The site on the Escherichia coli plasmid transfer protein TraF poses a problem of mixed chemistry. Its strands and loops present aliphatic and aromatic side chains among backbone polar groups and a few charges, so a binder must cover greasy surface without stranding groups that need hydrogen bonds. Here the binder is a nanobody of 118 residues.

Target sequence: ARVNTTKSIPVGLYWTSSAPVEKGAYVLFCPPQLGVFDDAKERGYIGAGFCQGGYGYMMKRVLAAKDDAVAVADDGVRVNGELLPLSAPIKADKAGRPLPRYQSNSYTLGNSEVLLMSDVSATSFDGRYFGPINRSQIKTVIRPVITW

Starting nanobody: EVQLVESGGGLVQPGGSLTLSCAASGFTFSDYIMAWYRQAPGKKRELVAGVSTRGRTHYMDSVKGRFTISRDNAKNSVYLQMNSLRAEDTAVYYCAAVDPEMVSSVYWGQGTLVTVSS

Here is the predicted structure of the unmutated complex.
Amino acid sequence: ARVNTTKSIPVGLYWTSSAPVEKGAYVLFCPPQLGVFDDAKERGYIGAGFCQGGYGYMMKRVLAAKDDAVAVADDGVRVNGELLPLSAPIKADKAGRPLPRYQSNSYTLGNSEVLLMSDVSATSFDGRYFGPINRSQIKTVIRPVITW
Amino acid sequence: EVQLVESGGGLVQPGGSLTLSCAASGFTFSDYIMAWYRQAPGKKRELVAGVSTRGRTHYMDSVKGRFTISRDNAKNSVYLQMNSLRAEDTAVYYCAAVDPEMVSSVYWGQGTLVTVSS
């Protein structure tokens, strides 16, 4: 059998939107070009694509943005003091390889910071492992046609 | 190694029925959106139907009520039941697997030809 990857979003499964990037939105973004994402690509948590560093787009939800207080601890991610569901980082992937251990005391996000997470997947490779990122990495807001 | 293997295509008269199957391996099947796309000669590939990781379904307007997508996570398989087939349904049908969080990376099968002709 033959398998191909595409370097664009799958037509019909997601719609792009001109809505502003704000808390609650689903977004496509390019992972920042950092070692943690090179490792993630090598391990298959992120795909290949047109992003700088050869990464593919990822889709996550904006769960914190400007003026939100974010803390990341072993028991999970807190936004404005409230623990996000299913947010506890795990120590190793299914293959036993160690996952990044990002930790942060509570701090308030600045104008250009967003916390990108899944609120439906306990195994999501997301801000529980790499923290907030610059909103300049966001390519577009999307509306999923098929959600989880 | 990821594999998606389609089967069930063929020649059928208008008004007839076919069931397409796609057997998947090499990834955690239940974590992926599964979909059927089709491509007629000279046309862009288009979504026919999708089924989410939690079993929610979506169909293109022209196939609603005629086609049914389903998945069986125990057998790592997705199916497309096609009823009331029309000439415009003639295409190569492709199984696709999409990680909902790696949306630019789609695994594709090789395709199976469906021909609807009187």
């Amino acid at each position: 059998a033959r398998v191909n990857t595409t370097k664009s979003i799958p037509v019909g499964l997601y719609w792009t939107s001109s809505a502003p990037v704000e808390k609650g939105a689903y977004v496509l973004f390019c992972p920042p070009q950092l070692g943690v994402f090179d490792d993630a690509k090598e391990r298959g948590y992120i795909g290949a694509g047109f992003c700088q560093g050869g990464y593919g787009y990822m889709m996550k939800r904006v769960l914190a943005a400007k003026d939100d207080a974010v803390a990341v601890a072993d028991d999970g991610v807190r936004v404005n003091g409230e623990l996000l569901p299913l947010s506890a980082p795990i120590k190793a992937d299914k293959a036993g390889r160690p996952l990044p251990r990002y930790q942060s005391n509570s701090y308030t996000l600045g104008n250009s910071e967003v916390l990108l997470m899944s609120d439906v997947s306990a195994t999501s490779f997301d801000g529980r492992y790499f923290g907030p990122i610059n909103r300049s990495q966001i390519k577009t807001v999307i509306r999923p046609v098929i959600t989880w | 190694e990821v594999q998606l293997v389609e089967s069930g295509g063929g020649l059928v008269q208008p008004g007839g029925s076919l069931t397409l199957s796609c057997a998947a391996s090499g990834f955690t099947f239940s974590d992926y959106i599964m979909a059927w796309y089709r491509q007629a000669p000279g046309k862009k590939r288009e979504l026919v139907a999708g089924v989410s990781t939690r079993g929610r379904t979506h169909y293109m307007d022209s196939v609603k009520g005629r086609f049914t997508i389903s998945r069986d996570n125990a057998k790592n398989s997705v199916y497309l039941q096609m009823n009331s087939l029309r000439a415009e349904d003639t295409a190569v049908y492709y199984c696709a697997a999409v990680d909902p969080e790696m949306v630019s990376s789609v695994y594709w099968g090789q395709g199976t030809l469906v021909t609807v002709s009187s």

Every structure and every effect on binding below comes from computation, not from experiment. Residues are numbered sequentially along each chain, not by an antibody scheme. Each variant is made from, and compared with, the best design so far, called the incumbent.

## Variant 1: E101->L

The E101->L variant is predicted to bind far more weakly than the starting design. In CDR3, the glutamate forms a salt bridge with target K60 and hydrogen-bonds to target S124, while its backbone pairs with that of target M59. Leucine cannot supply the charge or the side-chain hydrogen bond, which may explain the loss, although this variant has no reliable bound structure to inspect.

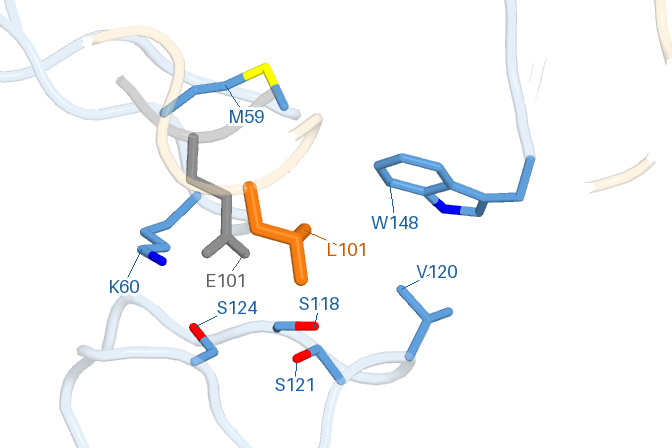
E101->L, with the old side chain gray, the new one orange, and target residues including M59, K60 and S124 blue. These views use one predicted model apiece and draw its polar contacts as dashes; the text counts only contacts that most of the models share.

## Variant 2: P100->Y

For P100->Y, predicted binding is about flat. This CDR3 position keeps its backbone hydrogen bond to target Y14 and its contact with W148, and tyrosine adds packing against target M59 and V120 and a hydrogen bond to W148. Binder V103, however, loses target I9 and L28, so gains and losses may cancel. Proline stays.

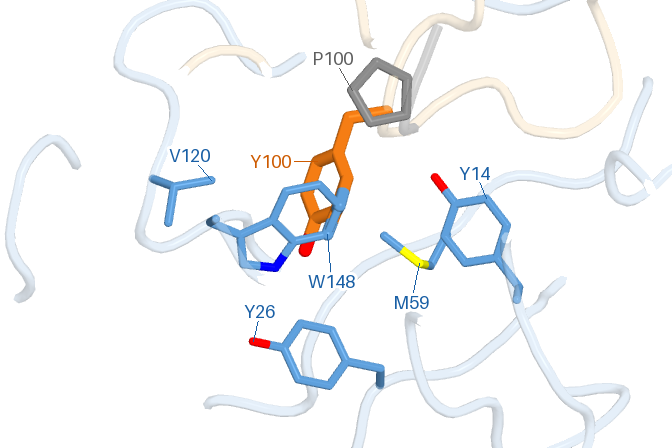
P100->Y beside target Y14, M59, V120 and W148.

## Variant 3: E101->W

Swapping in E101->W is expected to weaken binding. Again the nanobody cannot be placed with confidence. Neither an aliphatic nor an aromatic side chain stands in for glutamate, suggesting that the spot beside target K60 rewards negative charge over hydrophobic bulk.

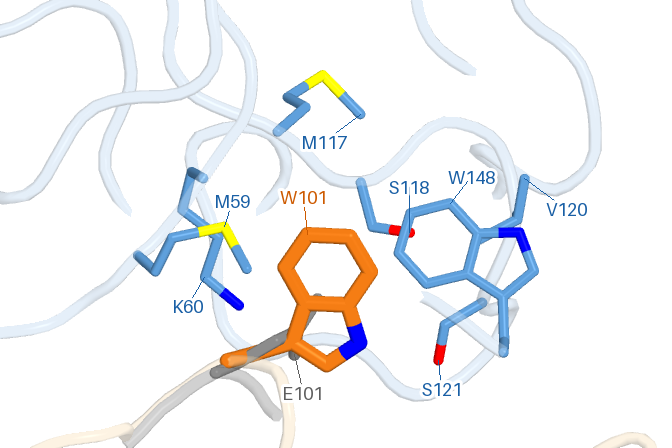
E101->W with target M59, K60, V120 and W148.

## Variant 4: S104->H

The S104->H variant is computed to bind about as well as the incumbent. The CDR3 serine rests against target Y57 and hydrogen-bonds to its backbone. Histidine bonds to the backbone of target K7 instead, touching K7, S8 and F50 as well as Y57. Binder residues 101 to 103 each give up some packing, perhaps offsetting the wider reach, and serine stays.

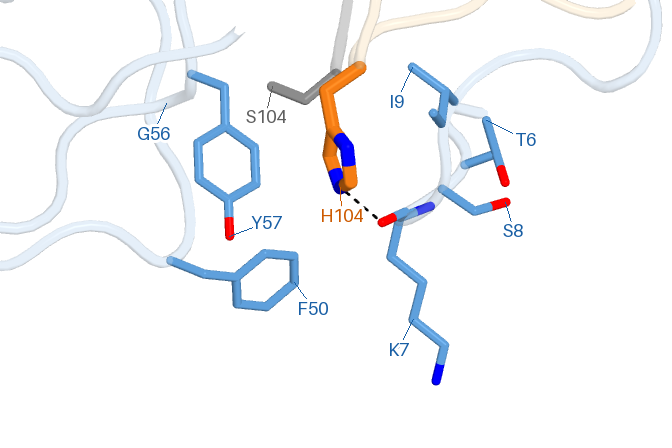
S104->H among target K7, S8, F50 and Y57.

## Variant 5: V106->G

With V106->G, predicted binding is down. Valine in CDR3 lies against target P10, whereas the glycine variant yields no trustworthy complex. Removing the side chain probably costs that nonpolar contact and may also make the loop more flexible.

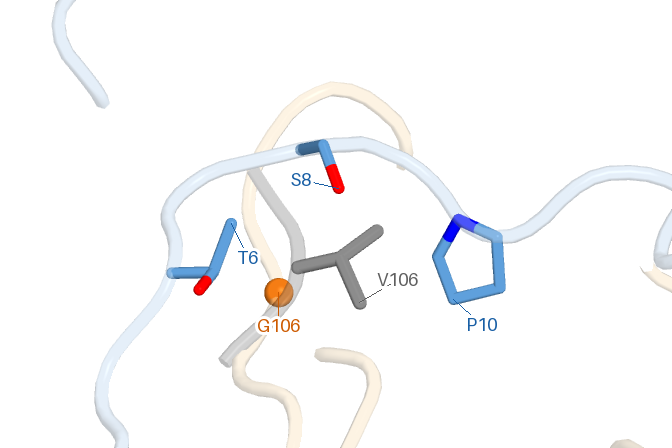
V106->G near target T6, S8 and P10.

## Variant 6: H58->I

Making the H58->I replacement is expected to strengthen binding. Histidine in CDR2 touches target V145, and isoleucine reaches both V145 and I146. A branched hydrocarbon plausibly suits this aliphatic patch better than a polar ring does. Elsewhere, binder Y37 gains a hydrogen bond to the backbone of target P10. This variant becomes the incumbent.

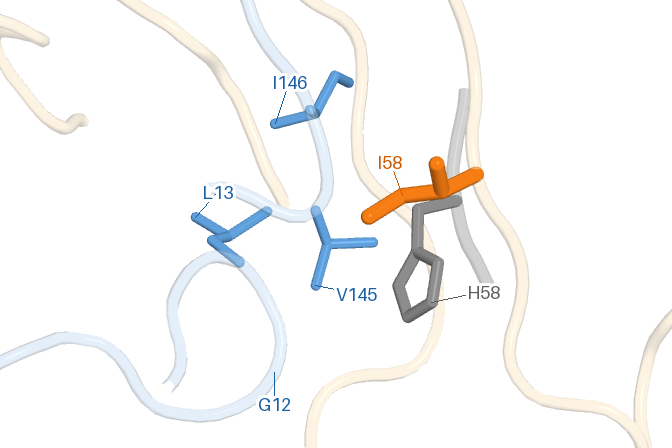
H58->I with target G12, L13, V145 and I146.

## Variant 7: R56->V

The R56->V variant differs little from the incumbent in predicted binding. The CDR2 arginine only grazes target I146, T147 and W148. Valine settles against W148, but binder P100 loses its contact with that same tryptophan, which looks like an even trade. Arginine stays.

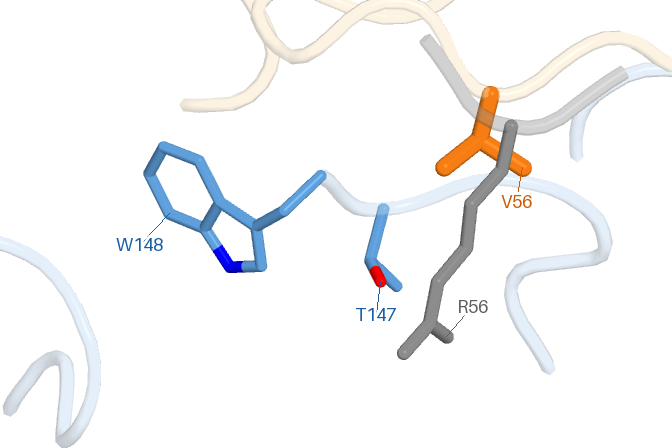
R56->V beside target T147 and W148.

## Variant 8: V103->P

For V103->P, predicted binding is up. In the incumbent, this CDR3 valine contacts target Y14 and M59. Proline keeps both and adds target I9 and L28, while the backbone of binder P100 regains its hydrogen bond to target Y14. The ring may fit this hydrophobic cluster while restraining the loop in a useful shape. P103 is carried forward with I58.

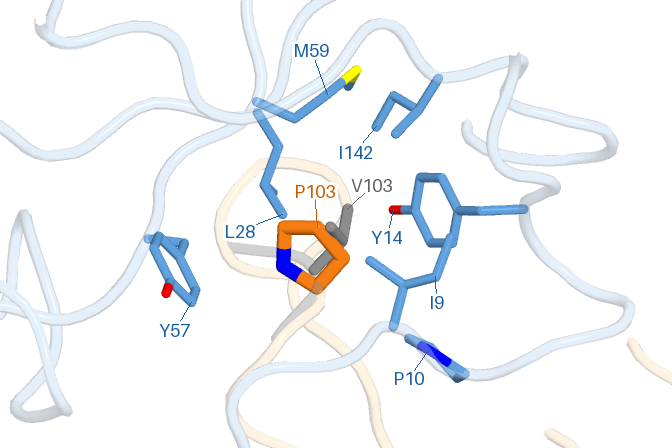
V103->P among target I9, Y14, L28 and M59.

## Variant 9: M102->W

Swapping in M102->W leaves a weaker binder in the model. Methionine in CDR3 leans on target I46. Tryptophan spreads across target Y45 to G47 and G56 to M58, hydrogen-bonding to the Y45 backbone. Yet binder E101 loses its packing against target K60, and binder P103 loses target I9. The large ring may gain its contacts at its neighbors' expense.

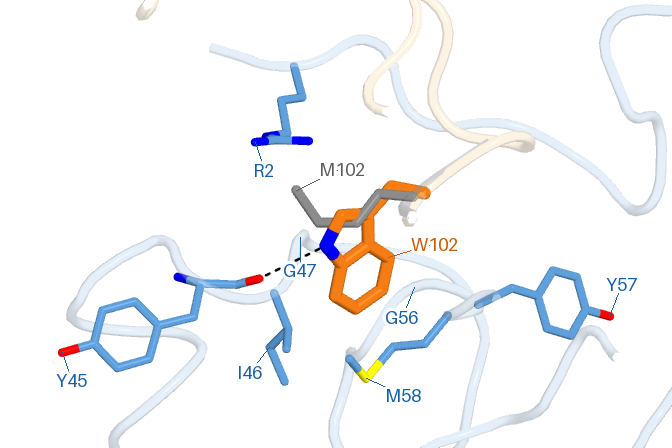
M102->W with target Y45, I46, Y57 and M58.

## Variant 10: V106->F

The V106->F variant is predicted to be a far weaker binder than the incumbent. By now the valine pairs its backbone with target N4 besides touching P10. Phenylalanine preserves both interactions and adds packing against N4, so local contacts do not explain the drop. Binder R56 loses its hydrogen bond to target W148 and binder I58 leaves target V145, hinting that the bulk shifts the nanobody.

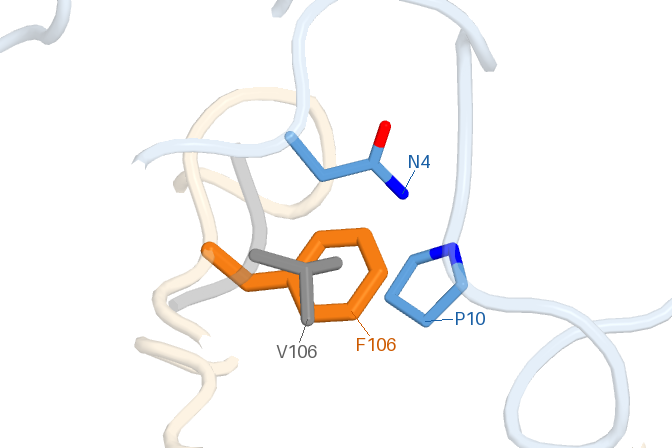
V106->F beside target N4 and P10.

## Variant 11: V106->Y

With V106->Y, computed binding is sharply down. Tyrosine touches target T5 and P10, but the backbone pairing with N4 disappears, as does the bond from binder P100 to target Y14. Taken with glycine and phenylalanine, this suggests that the position needs a side chain of modest size.

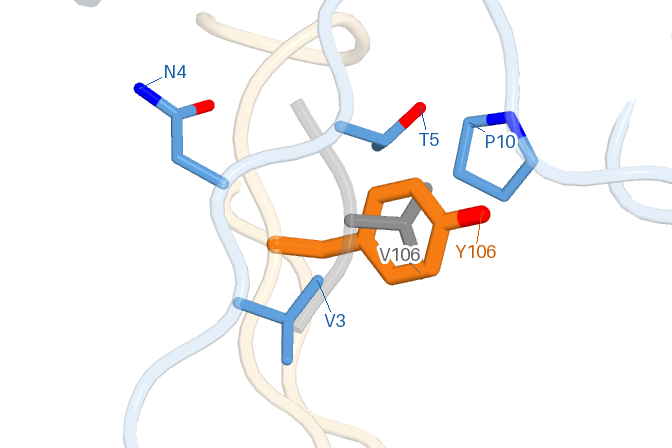
V106->Y near target V3, N4, T5 and P10.

## Variant 12: D99->R

Introducing D99->R is expected to give a far stronger binder. The CDR3 aspartate hardly reaches target Y14, whereas arginine hydrogen-bonds to the backbone of target G44. Its long side chain can donate to a carbonyl, which aspartate's carboxylate cannot. Binder R54 also gains a bond to the backbone of target V120, though binder E101 loses its bond to target S124. These changes may explain only part of so large a gain. R99 joins the incumbent.

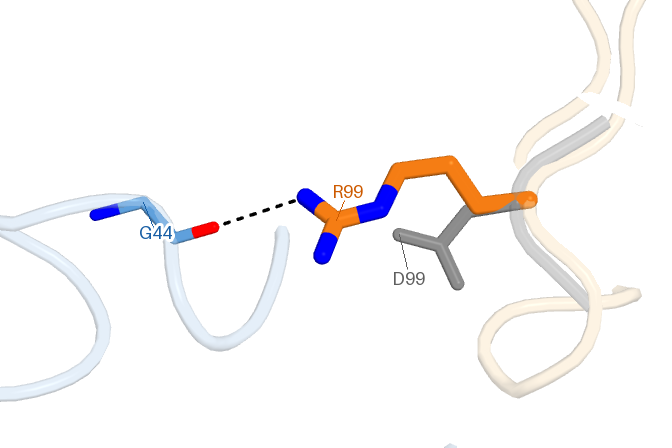
D99->R with target G44.

## Variant 13: S52->Y

The S52->Y variant roughly matches the incumbent in modelled binding. Both side chains, in CDR2, contact target I146 and W148, but serine hydrogen-bonds to the backbone of W148 and tyrosine to that of target L13, which it also touches. Binder Y37 and R54 lose their bonds to target P10 and V120, possibly balancing the added packing. Serine stays.

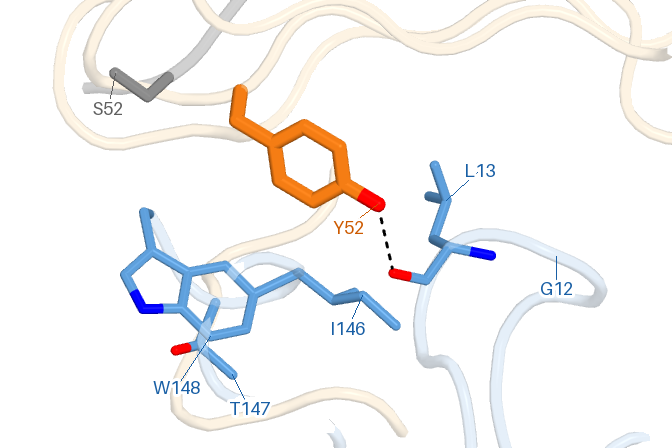
S52->Y among target L13, I146 and W148.

## Variant 14: I58->R

For I58->R, predicted binding falls steeply. Isoleucine covers target V145 and I146, while arginine gives no dependable bound arrangement. A charge is probably costly against this patch, consistent with isoleucine also outperforming histidine.

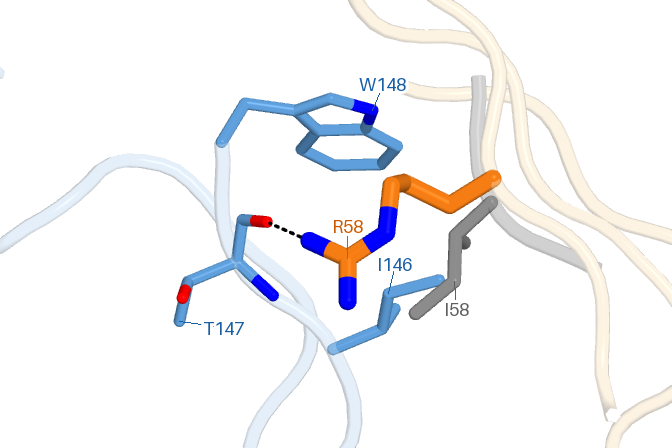
I58->R, with the old binder laid onto the new pose, near target I146, T147 and W148.

## Variant 15: S104->Y

Swapping in S104->Y is expected to leave binding about equal. The incumbent's serine touches target Y57 and pairs its backbone with target T6. Tyrosine loses that bond but lies against target T6 to I9, L28 and Y57, while binder P103 loses target I9. As with histidine, the added surface seems to be traded for existing interactions, and serine stays.

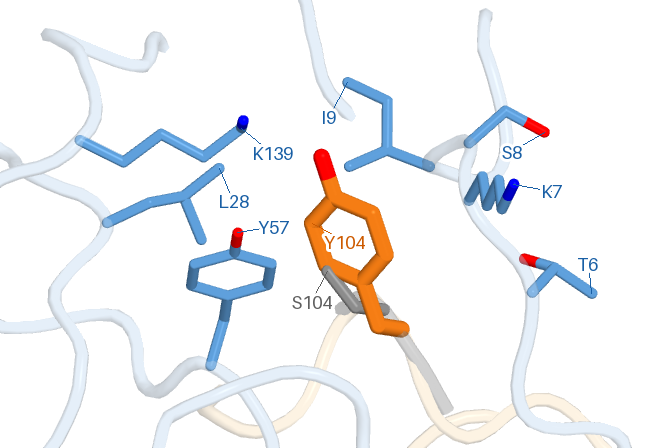
S104->Y with target T6, K7, S8, I9, L28 and Y57.

## The final design and its lessons

The best design carries H58->I, V103->P and D99->R. It is predicted to bind far better than the start, with a confidently modelled interface.

Final sequence: EVQLVESGGGLVQPGGSLTLSCAASGFTFSDYIMAWYRQAPGKKRELVAGVSTRGRTIYMDSVKGRFTISRDNAKNSVYLQMNSLRAEDTAVYYCAAVRPEMPSSVYWGQGTLVTVSS

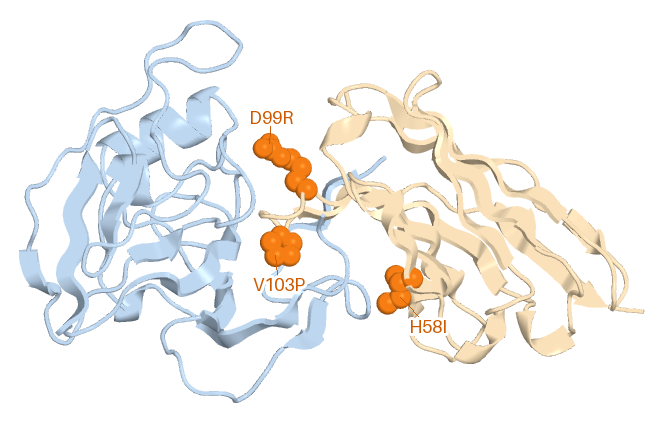
The whole final complex, with the target pale blue, the binder pale orange, and side chains that differ from the start as orange spheres.

The predictions favor compact nonpolar side chains against TraF's hydrophobic patches: isoleucine at binder position 58 for target V145 and I146, proline at 103 for target I9, Y14, L28 and M59, and valine at 106 for target P10. They also favor polar groups with specific partners, namely glutamate at 101 for target K60 and arginine at 99 for the backbone of target G44.

They argue against hydrophobic replacements at binder position 101, arginine at 58, tryptophan at 102, and glycine or aromatics at 106. The rings tried at 52, 100 and 104, like valine at 56, are tolerated but bring no clear predicted gain. On this target, a side chain that matches its partner in size and chemistry appears more useful than one that simply touches more residues.